Stepwise mutation of an 80-residue minibinder against the dehydratase FabA/FabZ

The target was the beta-hydroxyacyl-(acyl-carrier-protein) dehydratase FabA/FabZ from Desulfocurvibacter africanus.

Target sequence: MTLLPASKPLALPMDCQALVPHRGPMLLIDRLLSCQDKGGCVEARVVESNPFVDANGELEPLVTVELMAQAFAALKGYADLASGAEPSKGLLVSVRKVAASGRARVGDVLTINLAVKGEFDGFTVVEGEVRKNDKLLAAGSLKLWIPGRESVEEKP

Starting binder sequence: MSELISLALNDSEEGKEKLLDLVEEEYKKKIEKIKKGEEDPDDVEINLAYVLHSFDVKDMKRLIKIIKKFLEEVEEIKKQ

All structures, and every gain, loss or lack of change described here, are computational estimates, not measurements.

Step 1 combined V23I and F55L, and predicted affinity was essentially unchanged. Binder residue 23, in helix 2, had no steady contact with the target as either valine or isoleucine. Residue 55, in a loop, only grazed the target's Met26 before and after. A hydrogen bond to the target's His22 passed from the backbone of the binder's His53 to that of Leu52. Swapping one apolar side chain for another at two places with so little contact probably left little to gain or lose. The starting design remained the template.

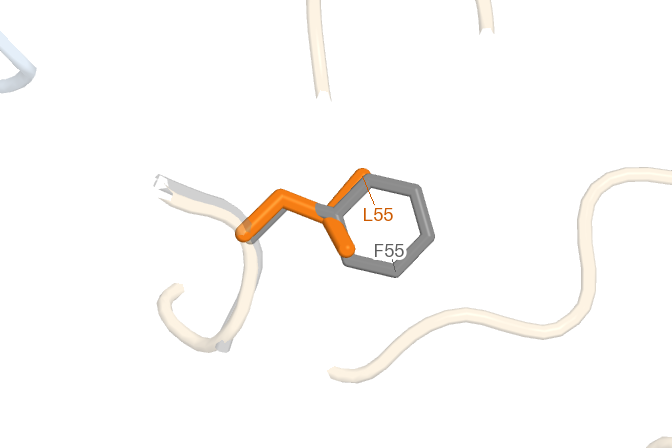
Close-up of F55L, with the old side chain in gray and the new one in orange; no target residue (blue) is close enough to be drawn. Each close-up shows one of several predicted models, with close polar atoms joined by dashes; the discussion ignores those that don't recur across predictions.

Step 2 made V57P, which was neither a better nor a poorer predicted binder than the template. Val57, in helix 3, lay against the target's Pro25, Met26, Pro51 and Phe52. Proline kept the first three of these neighbors and lost Phe52. Both side chains are small and apolar, which may be why this greasy patch accepted either. The template was kept.

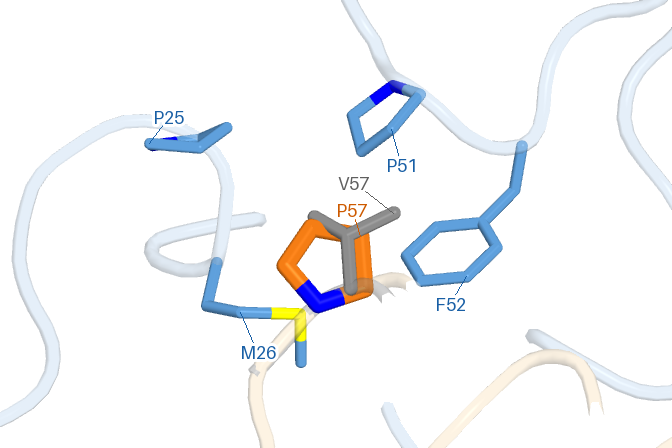
Close-up of V57P with the target's Pro25, Met26, Pro51 and Phe52.

Step 3 paired E26L with K29E, and the prediction put the result level with the template. Both residues sit in the binder's helix 2, and neither had a steady target contact before or after. The charges changed, but apparently too far from the target to matter. The template did not change.

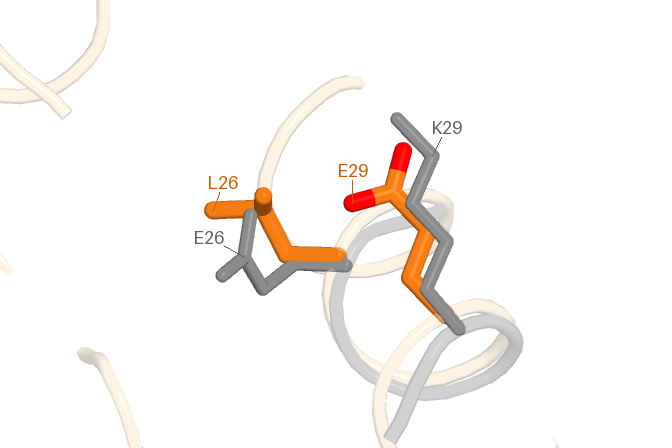
Close-up of E26L and K29E; no target residue is close enough to be drawn.

Step 4 tested E25K, again with no real difference in predicted affinity. This helix 2 position also had no steady contact with the target, whether it carried a negative or a positive charge. A charge reversal with no nearby partner would be expected to do little. The template stood.

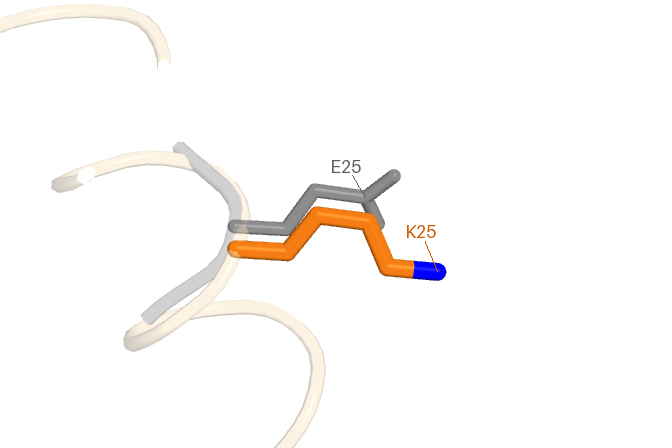
Close-up of E25K; no target residue is close enough to be drawn.

Step 5 joined E45F and V57L, and the pair was a poorer predicted binder than the template. Glu45, in a binder loop, had formed a hydrogen bond to the target's Ser94 and a salt bridge with its Lys143, while also packing against Ser94 and Arg96. Phe45 kept only the packing on Arg96. In helix 3, Leu57 still touched Met26, Pro51 and Phe52 but lost Pro25, and the nearby Lys61 lost its hydrogen bond to the backbone of Pro51. Phenylalanine has no charge to offer Lys143, a plausible cause of the drop, but the two mutations were not separated. The template was retained.

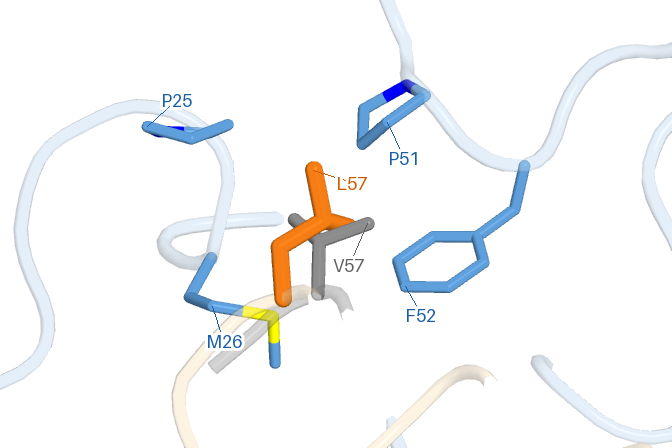
Close-up of V57L with the target's Pro25, Met26, Pro51 and Phe52.

Step 6 introduced I64L, and predicted affinity held steady. Ile64, in helix 3, had packed against the target's Phe52, Glu60 and Leu62. Leucine kept Phe52 and Leu62 and exchanged Glu60 for Val63. The binder's Lys68 also lost its salt bridge with Glu60. The two side chains are equal in size and both apolar, so similar burial against this patch probably accounts for the tie. The template was unaltered.

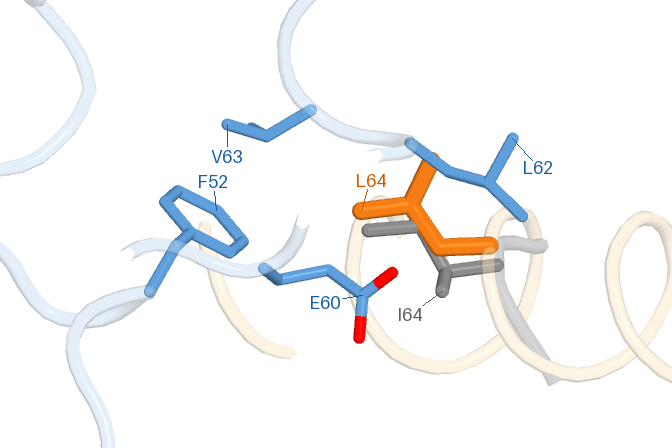
Close-up of I64L with the target's Phe52, Glu60, Leu62 and Val63.

Step 7 replaced a loop leucine with an acid, L48E, and the outcome was a tie with the template. Leu48 had packed on the target's Leu92, and its backbone paired with that of Val93. Glutamate lost the packing but kept the backbone pairing, while the binder's Leu52 gained contact with Leu92. The preserved backbone pairing may have helped offset the loss of an apolar side chain. The design did not replace the template.

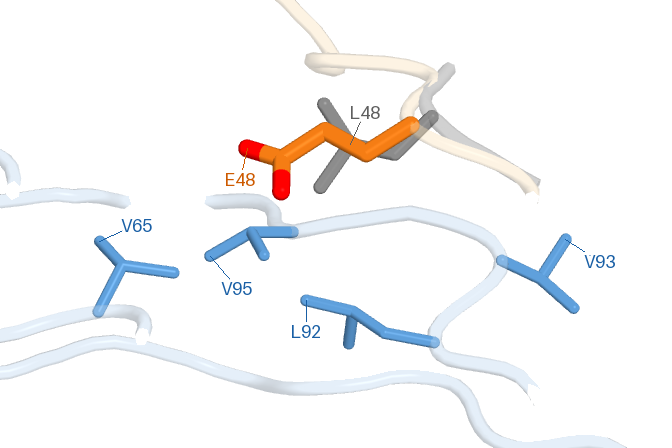
Close-up of L48E with the target's Val65, Leu92, Val93 and Val95.

Step 8 tried I46V, and the prediction showed no meaningful shift. The backbone of Ile46, in the same binder loop, paired with that of the target's Val95. Valine preserved this pairing and also packed on Val95. The change removes only one carbon from an apolar side chain, consistent with so small an effect. The template carried on as before.

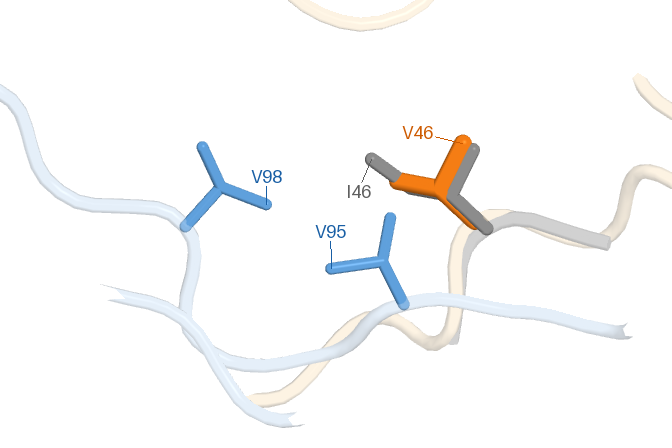
Close-up of I46V with the target's Val95 and Val98.

Step 9 combined H53G and K68R, and the double mutant came out ahead in the prediction. His53, in a binder loop, had packed on the target's Pro21 and His22, with its backbone hydrogen-bonded to His22. Glycine gave up the side-chain packing but kept the backbone hydrogen bond. In helix 3, Arg68 preserved the salt bridge with the target's Glu60 and the packing on Leu62, as expected for one positive side chain replacing another. The contacts do not explain the gain, and it cannot be assigned to either mutation. With both changes, this design became the new template.

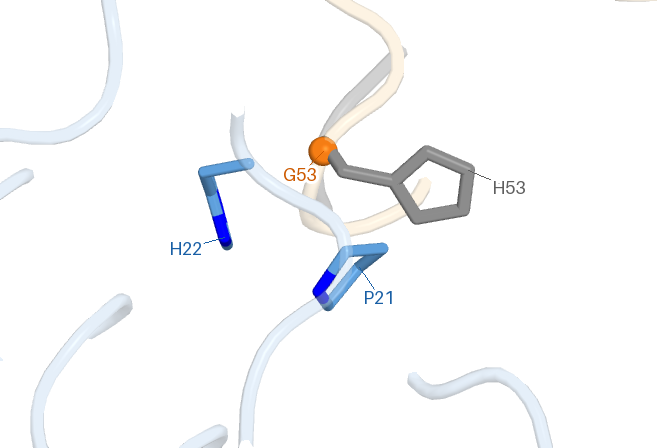
Close-up of H53G with the target's Pro21 and His22.

Step 10 placed an aromatic ring in helix 3 with V57F, and predicted affinity was about equal to that of the new template. Phe57 still packed on the target's Pro51 and Phe52 but lost Pro25 and Met26. Elsewhere, the binder's Glu45 lost a salt bridge with Arg96, and Lys61 lost its hydrogen bond to the backbone of Pro51. Phenylalanine remains apolar, so this patch may tolerate a larger side chain without rewarding it. The template was left in place.

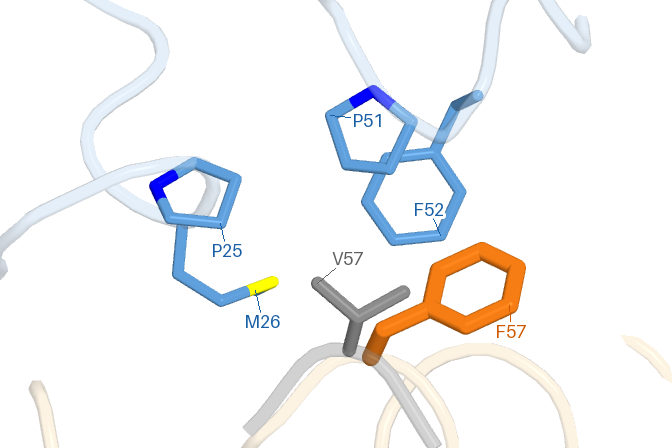
Close-up of V57F with the target's Pro25, Met26, Pro51 and Phe52.

Step 11 made R68V, and the prediction did not separate it from the template. Arg68 had formed a salt bridge with the target's Glu60 and packed on Leu62. Valine, being uncharged, could keep only the packing on Leu62, while the binder's Ile64 lost its own contact with that residue. The salt bridge therefore seems to contribute little to the predicted affinity here. Arg68 stayed in the template.

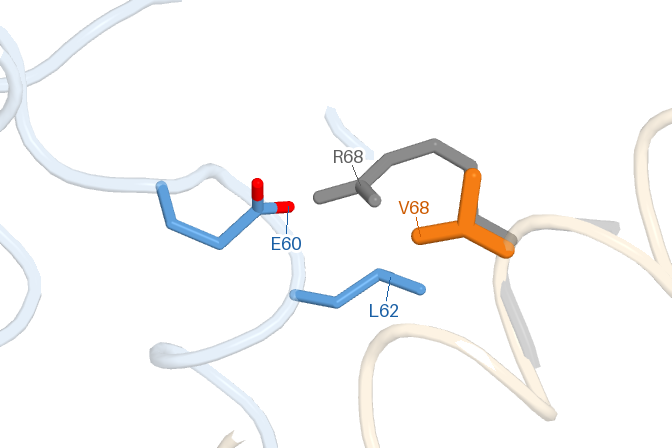
Close-up of R68V with the target's Glu60 and Leu62.

Step 12 exchanged a loop acid for its amide, D43N, with predicted affinity much the same. Asp43 had made a salt bridge with the target's Arg96; Asn43 made a hydrogen bond to the same residue. Asparagine is neutral but still polar, so the hydrogen bond may have made up for the lost charge pairing. Asp43 was kept.

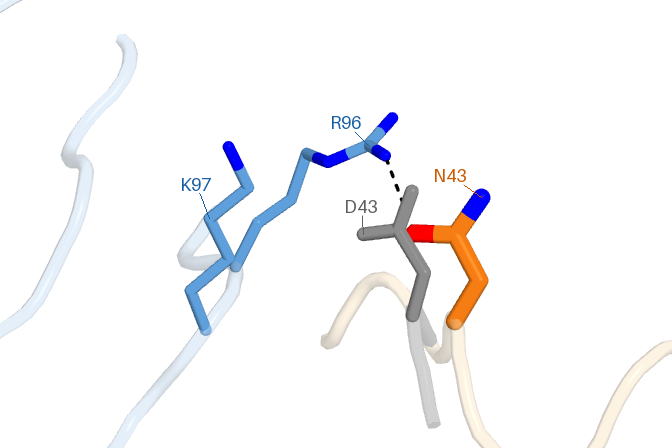
Close-up of D43N with the target's Arg96 and Lys97.

Step 13 brought in D56S and I64Y together, and the design was on a par with the template in the prediction. Residue 56, in a loop, only brushed the target's Met26 as either aspartate or serine. In helix 3, Tyr64 packed on the same four target residues as Ile64: Phe52, Glu60, Leu62 and Val63. An aromatic ring can pack on apolar neighbors much as isoleucine does, which fits the tie. Neither mutation was carried forward.

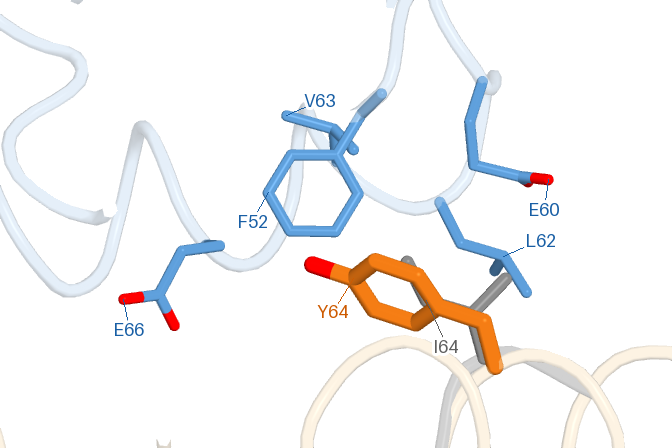
Close-up of I64Y with the target's Phe52, Glu60, Leu62, Val63 and Glu66.

Step 14 coupled A49Y with M60K, and the design fell behind the template in the prediction. Ala49, in a loop, had only light contact with the target's Leu92 and Val93; Tyr49 packed on Val93 and showed backbone pairing with both. In helix 3, Lys60 kept Met60's neighbors, Met26, Phe52 and Glu66, and added a salt bridge with Glu66. The contacts mostly increased, so they do not explain the drop. One possibility is the cost of putting a charged lysine beside apolar Met26 and Phe52, but the bulky tyrosine could equally be at fault. The template was unchanged.

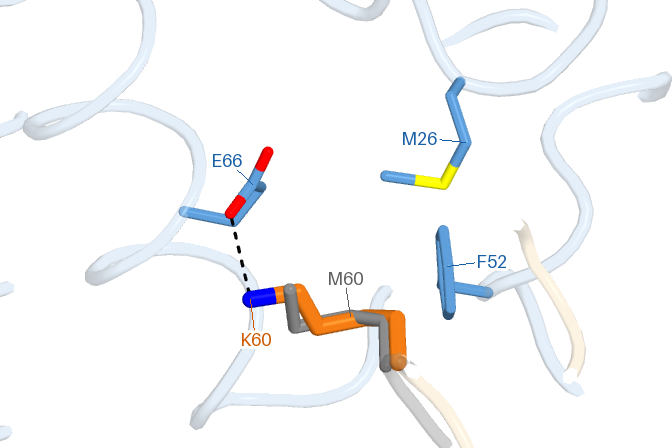
Close-up of M60K with the target's Met26, Phe52 and Glu66.

Step 15 shortened a loop side chain with L48V, and predicted affinity barely moved, if at all. Val48 kept every contact of Leu48: packing on the target's Leu92 and Val93, and backbone pairing with Val93. Valine is smaller but equally apolar, in keeping with the unchanged contacts. Leu48 remained in the template.

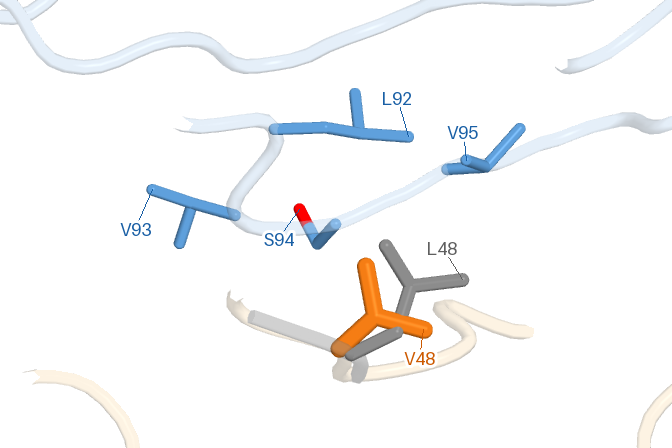
Close-up of L48V with the target's Leu92, Val93, Ser94 and Val95.

Step 16 returned to residue 46 with I46L, and predicted affinity was higher than the template's. Leu46 kept the backbone pairing with the target's Val95 and added side-chain packing on it. The binder's Leu48 also gained contact with Ser94, and Leu71 with Leu62. Leucine's shape may suit this spot, but Val46 had also packed on Val95 without a gain, albeit in the earlier template, so that contact alone cannot be the explanation. I46L was accepted into the template.

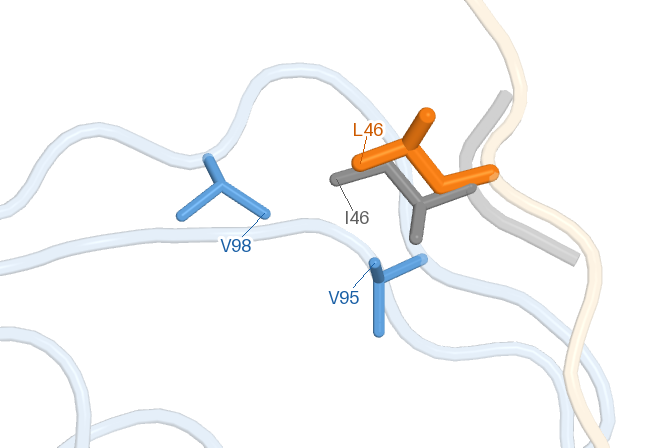
Close-up of I46L with the target's Val95 and Val98.

The best design overall was therefore the one carrying I46L, H53G and K68R, with a large predicted improvement over the start.

Final binder sequence: MSELISLALNDSEEGKEKLLDLVEEEYKKKIEKIKKGEEDPDDVELNLAYVLGSFDVKDMKRLIKIIRKFLEEVEEIKKQ

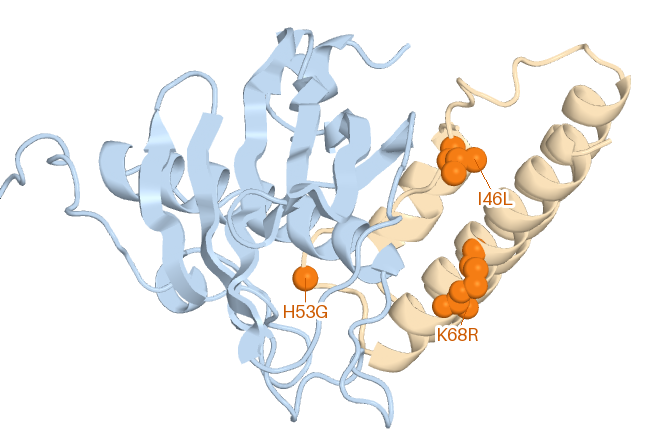
The whole final complex, with the target in pale blue, the binder in pale orange and the side chains that differ from the start as orange spheres.

The predictions favor a binder that meets this target in two ways. The first is a loop, residues 43 to 53, whose backbone pairs with Gly90, Leu92, Val93 and Val95 of the target. Here leucine was the best residue tried at 46, while 48 accepted leucine, valine or even glutamate. An acid at 45 suits Lys143, and its replacement by phenylalanine is best avoided, though that loss came alongside V57L. Residue 43 needs a polar partner for Arg96, either aspartate or asparagine. Glycine at 53 is favored, with the caution that it arrived together with K68R.

The second is helix 3, which lies against Pro25, Met26, Pro51, Phe52, Leu62 and Val63 of the target. Apolar side chains fit at 57 and 64, where several sizes scored alike. Methionine at 60 is the safer choice, since lysine there, combined with tyrosine at 49, was predicted to be worse. Arginine at 68 can pair with Glu60, yet valine did as well. Helix 2 positions 23, 25, 26 and 29 do not touch the target and offered no predicted gain.